# Antibody mutations against a Chloroflexota metallopeptidase

Our target was a metallopeptidase family protein from Chloroflexota, possibly a single domain of it.

Target sequence: MRKALFEELVREAVADIPEDFRQIMHNVDVHVRRMPTQRQLKKISLSPGQVLLGLYEGIPLTNRENYGMVLPDVVTLFQLPIEQICSTEDEVKKTIQATVIHEVAHFFGITDVELEAWGVA

Starting antibody Fv, with heavy (HC) and light (LC) chains each numbered sequentially: VH: EVQLVQSGAEVKKPGSSVKVSCKASGGILKKLMVSWVRQAPGQGLEWMGGYDPVYFKANYAQKFQGRVTITADESTSTAYMELSSLRSEDTAVYYCARPPDPSDSSSVFNIGGFDYWGQGTLVTVSS VL: DIQMTQSPSSLSASVGDRVTITCRASQSVKNNLNWYQQKPGKAPKLLIYDASSLQSGVPSRFSGSGSGTDFTLTISSLQPEDFATYYCQQTGSLPVTFGQGTKLEIK

A model of the two together, with the target as the first chain:
Amino acid sequence: MRKALFEELVREAVADIPEDFRQIMHNVDVHVRRMPTQRQLKKISLSPGQVLLGLYEGIPLTNRENYGMVLPDVVTLFQLPIEQICSTEDEVKKTIQATVIHEVAHFFGITDVELEAWGVA
Amino acid sequence: EVQLVQSGAEVKKPGSSVKVSCKASGGILKKLMVSWVRQAPGQGLEWMGGYDPVYFKANYAQKFQGRVTITADESTSTAYMELSSLRSEDTAVYYCARPPDPSDSSSVFNIGGFDYWGQGTLVTVSS
Amino acid sequence: DIQMTQSPSSLSASVGDRVTITCRASQSVKNNLNWYQQKPGKAPKLLIYDASSLQSGVPSRFSGSGSGTDFTLTISSLQPEDFATYYCQQTGSLPVTFGQGTKLEIK
Repeated sequence: MRKALFEELVREAVADIPEDFRQIMHNVDVHVRRMPTQRQLKKISLSPGQVLLGLYEGIPLTNRENYGMVLPDVVTLFQLPIEQICSTEDEVKKTIQATVIHEVAHFFGITDVELEAWGVA
Repeated sequence: EVQLVQSGAEVKKPGSSVKVSCKASGGILKKLMVSWVRQAPGQGLEWMGGYDPVYFKANYAQKFQGRVTITADESTSTAYMELSSLRSEDTAVYYCARPPDPSDSSSVFNIGGFDYWGQGTLVTVSS
Repeated sequence: DIQMTQSPSSLSASVGDRVTITCRASQSVKNNLNWYQQKPGKAPKLLIYDASSLQSGVPSRFSGSGSGTDFTLTISSLQPEDFATYYCQQTGSLPVTFGQGTKLEIK
């Protein structure tokens, strides 16, 4: 699908995330890229037969040079992988949502059991 | 509901080839996201190969390398497995299978897990 | 290739028993381990994915645990319909490999 349509599905999927979880994400931007880079694939030690759908990346700052300025953390969604494993736009949207939730949860140390209790898994 | 419907049983002679089809009904077969698993009579499950639609790469178990070819026709939602140079040891039920719904997984999706299976195709190799 | 070894190869148990089947990988597969149930004449059925996640429609008496190289499938209270052969499968490395199977007989 066109990138603009995919980004619309991303906005819809994120908006449908339950409020309690979305509050955790207040300083998190969601970006779209077509594919992960080879550096990203090597960094996470992805094996053959495994497909990366999204990646959470924190952007560290030092207080010395950027007083009062904070860069958001980023969840990057990989459009081609997601499209190629999904059959419908609804499946794409649901996969986007699940990917964002699990990447954010993993970064903050939230378990799958805790996600289920929050109604997001 | 997605169903995987395979071609019928075949009887083959040693040295010949067989081509088994697997058609997705009621759904969409995305980019050869189908793997092939066989089971000899009274034996366990053996993965033969599968296709990674993201990297456009077929992966085969080394035991079958050079003898197996996995293809698909997206226009007909049909996957194929062709096994050549058949031997009596290739007598087995051949299954096609595909992964679970991606929305149920984490941000890493394993193409090699299988929630949907075809009914199986018995291939008998005898002289 | 990663070798998957199941224990036991077969077992008999009574209805209501707690049954445990183990699977050992020759190398770490992290949590990339699935469990399947297969009844005679039928295709395998996915029970557990990613080591511990219960597949939709699978009774809650089935559970999975473990990570790395050692994994366990547990049936908390065995039912007559649980007569089957059980397979573990690793998906963390290609080629995908299955354990040799565990035949569960119910008395």

Every structure and outcome here was predicted by computer rather than measured in a laboratory.

## The heavy-chain loops

We began with HC Phe56 to Trp and HC Ser106 to Gly. Phe56 had grazed target Gln84, and Ser106 target Leu53 and His102. This candidate was predicted to bind better and became the parent sequence. Contacts hardly changed, apart from Gly106 brushing target Thr99, so they did not explain the gain.

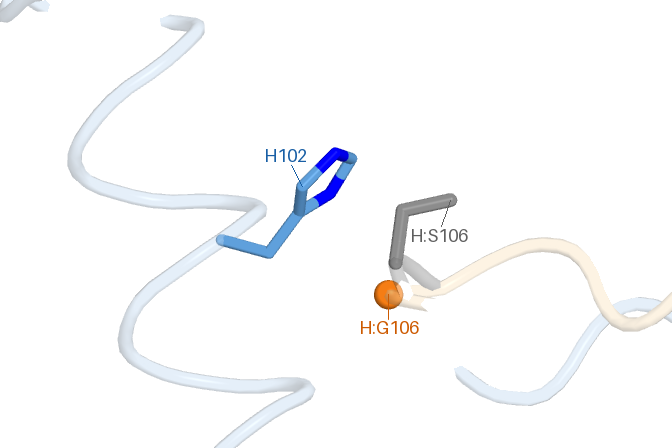
HC Ser106 to Gly near target His102, with the old side chain gray, the new one orange and the target blue. In every panel, a dashed line is a polar contact in that particular model; the description keeps to bonds found in a majority of the models.

Next came HC Leu29 to Phe and HC Phe109 to Tyr. Leu29 had no steady target contact, while Phe109 lay against target Leu53 and Ile85 and hydrogen-bonded to Val51, backbone to backbone. Predicted binding was much weaker. No reliable placement emerged, leaving either mutation a suspect.

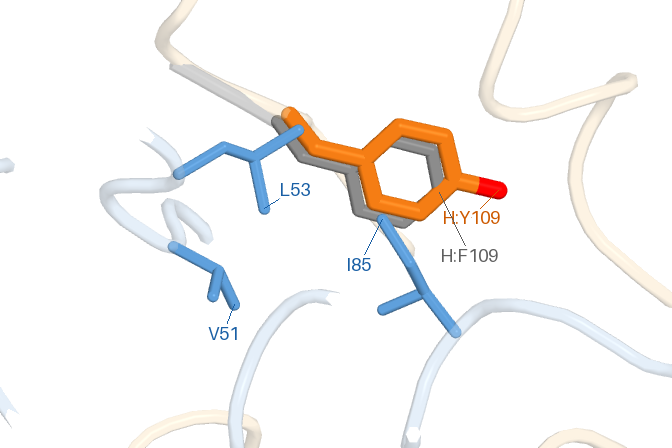
HC Phe109 to Tyr beside target Val51, Leu53 and Ile85.

What about HC Gly27 to Asn with HC Leu29 to Trp? Neither original residue consistently reached the target. The pair was predicted to weaken binding, although Trp29 gained a backbone hydrogen bond to target Ser87. Perhaps the mutations disturbed the shape of their loop, CDR-H1.

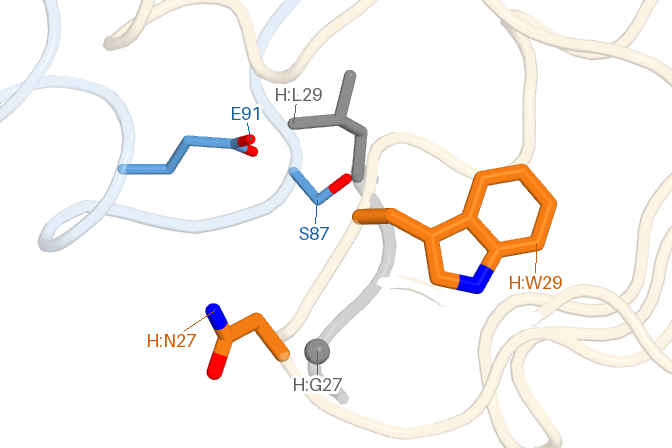
HC Gly27 to Asn and Leu29 to Trp near target Ser87 and Glu91, with the old binder laid onto the new pose.

Another candidate combined HC Leu29 to Gln, at that noncontacting position, with HC Asn110 to Phe, where asparagine had hydrogen-bonded to target Gln50. It was predicted to bind far worse, and its position was uncertain. Phenylalanine's side chain cannot make that bond, which may have contributed.

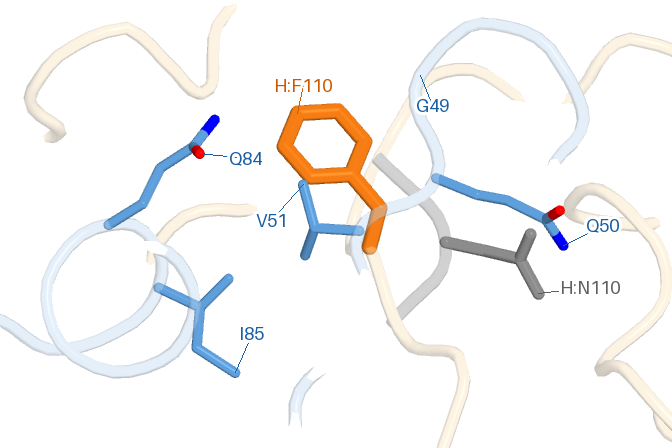
HC Asn110 to Phe with target Gly49, Gln50 and Val51.

Then came HC Pro102 to Tyr and HC Asn110 to Ala. The proline had nestled among target Ile85, Cys86, Glu91 and Thr95, and Asn110 had its bond to Gln50. These mutations were predicted to be very damaging, and gave no dependable complex. Tyrosine might have crowded a compact site, while alanine offered no polar side chain.

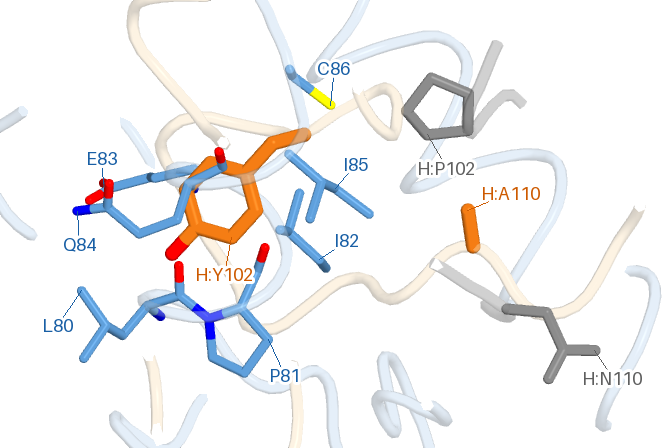
HC Pro102 to Tyr and Asn110 to Ala, laid onto the earlier pose, with target Gln84, Ile85 and Cys86.

HC Leu29 to Val was paired with HC Ser103 to Gly. Unlike Leu29, Ser103 engaged the target, resting on Lys94 and hydrogen-bonding to Thr95 through backbone. Predicted binding fell sharply. Val29 made no steady contact, and Gly103 merely skimmed target Ala98. HC Lys31 also lost its bond to target Gln84, and HC Pro102 its contact with Cys86. Glycine's flexibility may have loosened CDR-H3.

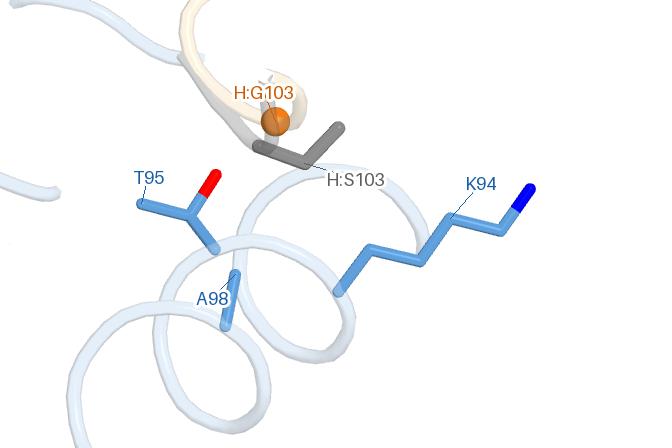
HC Ser103 to Gly beside target Lys94, Thr95 and Ala98.

The next mutations were HC Leu29 to Gly and LC Lys30 to Tyr. Leu29 lay clear of the target, whereas the lysine hydrogen-bonded to the backbone of target Ser45. This candidate was predicted to bind much worse and could not be placed reliably. Every replacement of Leu29 had accompanied a loss, suggesting that it supported its own loop, though it was never mutated alone.

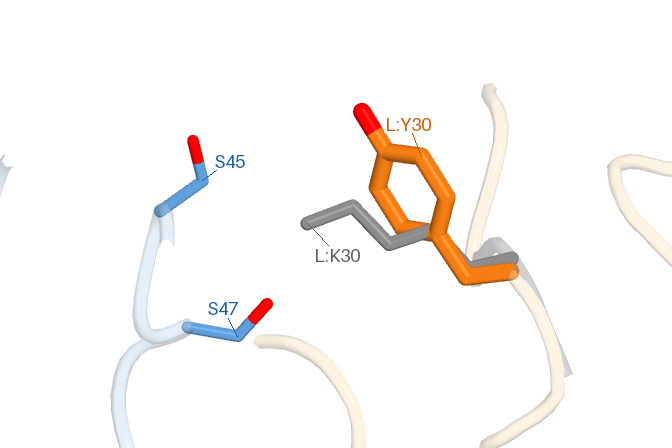
LC Lys30 to Tyr, laid onto the earlier pose, near target Ser45 and Ser47.

## The target strand and its surroundings

HC Phe109 to Tyr returned, now with HC Ile111 to Leu. Phe109 had touched target Val51, Leu53 and Ile85; Ile111 had leaned on Val51 and shared a backbone hydrogen bond with Gly49. The combination was predicted to be advantageous and became the parent sequence. Those contacts survived, and Leu111 also settled against Gly49, perhaps because its different branching fitted more closely. With tyrosine accommodated here, HC Leu29 to Phe looked the likelier cause of the earlier loss.

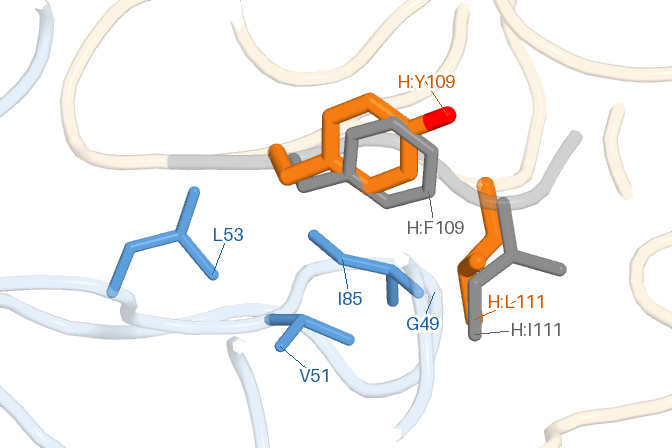
HC Phe109 to Tyr and Ile111 to Leu against target Gly49, Val51, Leu53 and Ile85.

Consider HC Gly106 to Met with HC Ser107 to Lys. Gly106 had skimmed target Leu53 and His102. Ser107 had paired with the backbone of Leu53, touched Gly54 and hydrogen-bonded to Glu103. Predicted binding was far weaker, with no trustworthy arrangement. Although lysine could complement glutamate's charge, there may have been too little room for these long side chains.

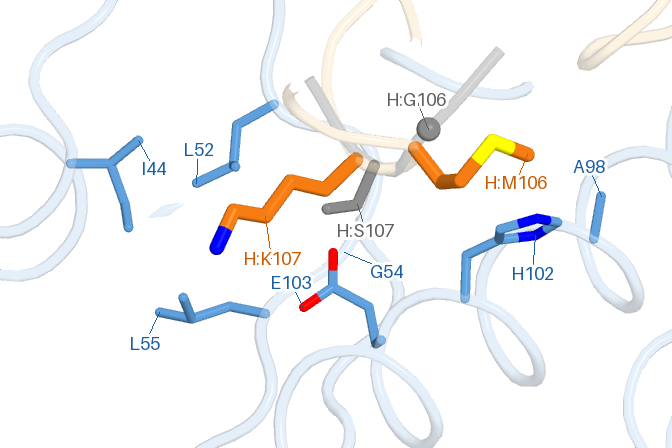
HC Gly106 to Met and Ser107 to Lys near target Gly54, His102 and Glu103.

HC Leu111 to Ile, a reversion, came with LC Leu94 to Asp. Leu111 had contacted target Gly49 and Val51, and Leu94 target Pro48 and Gly49. The candidate was predicted to bind worse. Ile111 kept Gly49 but lost Val51, Asp94 only grazed Pro48, and CDR-H2 lost contacts with target Met35 and Gln84. A charged aspartate probably suited this nonpolar patch poorly.

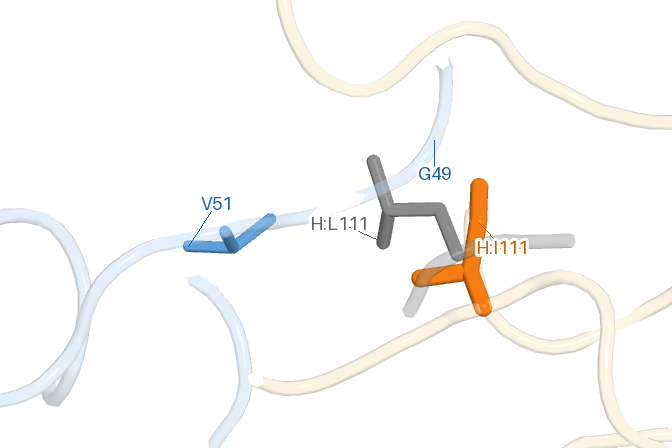
HC Leu111 to Ile beside target Gly49 and Val51.

Next were HC Tyr55 to Leu and LC Asn32 to Ser. The tyrosine had rested on target Met35, and the asparagine had hydrogen-bonded to target Gln50. Together they were predicted to weaken binding greatly. Leu55 lost steady contact, Ser32 only brushed target Ser47 and Gln50, and neighboring CDR-H2 contacts shifted or vanished. Both replacements may have been too short.

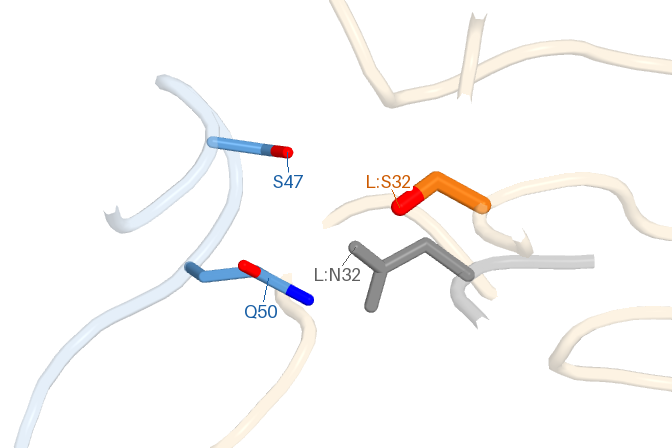
LC Asn32 to Ser near target Ser47 and Gln50.

HC Ser107 to Asp and HC Val108 to Ala altered the serine bonded to target Leu53 and Glu103, and the valine lying against target Leu46 and Gln50. The prediction was for much weaker binding, without a credible docked structure. Aspartate might have repelled Glu103, while alanine offered less hydrophobic surface.

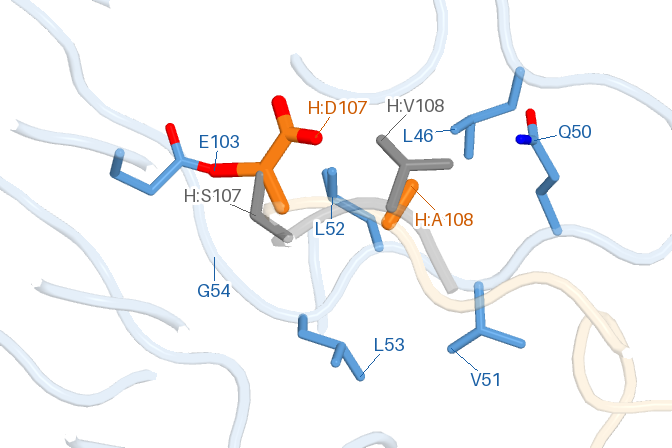
HC Ser107 to Asp and Val108 to Ala with target Leu46, Gln50, Leu53 and Glu103.

## Around target Gly49 to Leu53

We then came to HC Gly112 to Leu and LC Asn32 to Leu. The glycine had only just reached target Gly49, and the asparagine had its hydrogen bond to target Gln50. Predicted binding was stronger, and this became the parent sequence. Leu112 now pressed against Gly49 and Leu32 against Gln50, although HC Val54 lost target Met35. Added nonpolar contact, from either leucine or both, plausibly outweighed the missing bond.

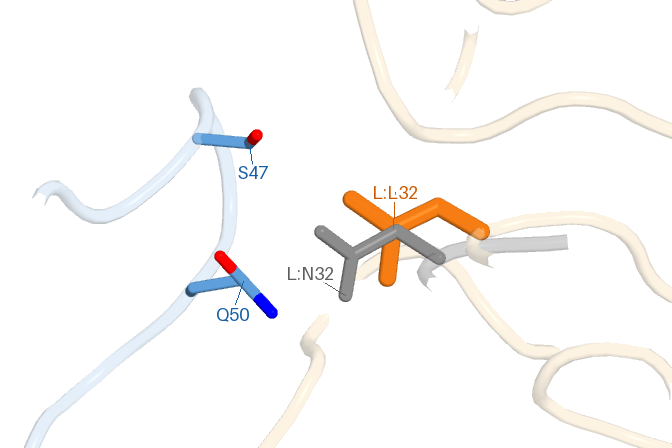
LC Asn32 to Leu near target Ser47 and Gln50.

LC Leu32 to Arg and LC Gly92 to Asp followed. The leucine had lain against target Gln50, and the glycine had grazed target Ser47 and Pro48. These mutations were predicted to be tolerated, with little change, and the parent sequence stayed. Arg32 hydrogen-bonded to target Ser47, Gln50 and the Ser45 backbone, and Asp92 to Ser47, but LC Lys30 lost its bond to Ser45. The new bonds may simply have offset lost contacts and the cost of shedding water.

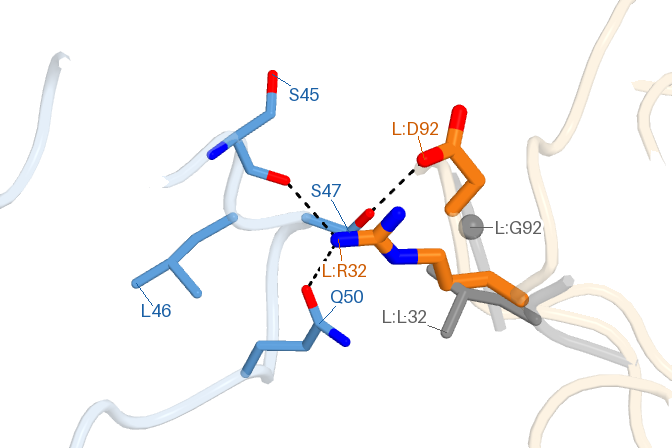
LC Leu32 to Arg and Gly92 to Asp with target Ser45, Ser47 and Gln50.

HC Lys30 to Arg was combined with HC Tyr109 to Leu. The lysine had brushed target Ser87; the tyrosine had covered target Leu53 and Ile85 and bonded to the Val51 backbone. This candidate was predicted to bind worse. Arg30 had no steady contact, and Leu109 kept Val51 and Ile85 but lost Leu53. HC Pro53 also slipped from target Gln84, and LC Leu32 from Gln50. Spanning Leu53 and Ile85 may have required an aromatic ring.

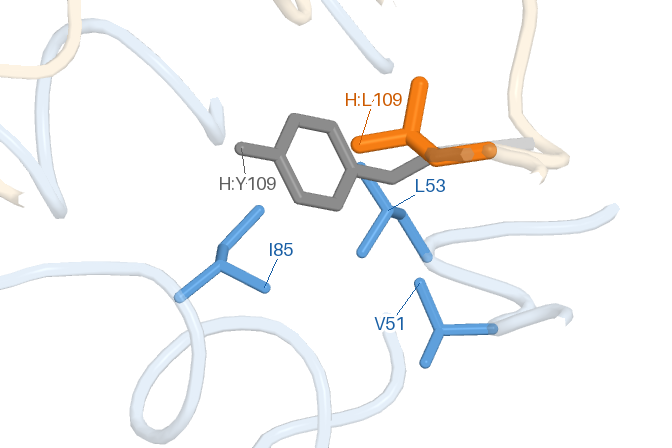
HC Tyr109 to Leu beside target Val51, Leu53 and Ile85.

## The whole interface

The best design carried HC Phe56 to Trp, Ser106 to Gly, Phe109 to Tyr, Ile111 to Leu and Gly112 to Leu, plus LC Asn32 to Leu. It was predicted to bind far better than the start, with a confidently modelled interface.

Final sequence: VH: EVQLVQSGAEVKKPGSSVKVSCKASGGILKKLMVSWVRQAPGQGLEWMGGYDPVYWKANYAQKFQGRVTITADESTSTAYMELSSLRSEDTAVYYCARPPDPSDSGSVYNLLGFDYWGQGTLVTVSS VL: DIQMTQSPSSLSASVGDRVTITCRASQSVKNLLNWYQQKPGKAPKLLIYDASSLQSGVPSRFSGSGSGTDFTLTISSLQPEDFATYYCQQTGSLPVTFGQGTKLEIK

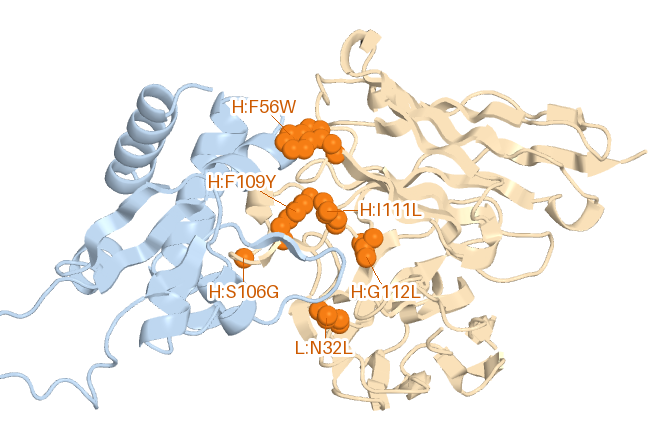
The final complex, with the target pale blue, the binder pale orange and side chains differing from the start as orange spheres.

So what did this target want? Mutations always came in pairs, so individual preferences remained inferences. The predictions favored a CDR-H3 whose HC positions 107, 109 and 111 paired with the backbone of target Leu53, Val51 and Gly49. They favored small residues at HC 106 and 107, with serine bonding to target Glu103, an aromatic at HC 109, and HC Pro102 and Ser103 near target Thr95. Nonpolar side chains at HC 108, 111 and 112 and LC 32 and 94 suited the target's Leu46 to Val51 stretch, though a polar pair at LC 32 and 92 did about as well. HC Tyr55 and Trp56 supplied aromatic contact with target Met35 and Leu80.

The predictions argued against bulk at HC 102 or 106, charge at HC 107 or LC 94, and replacing HC Asn110 or even the noncontacting HC Leu29.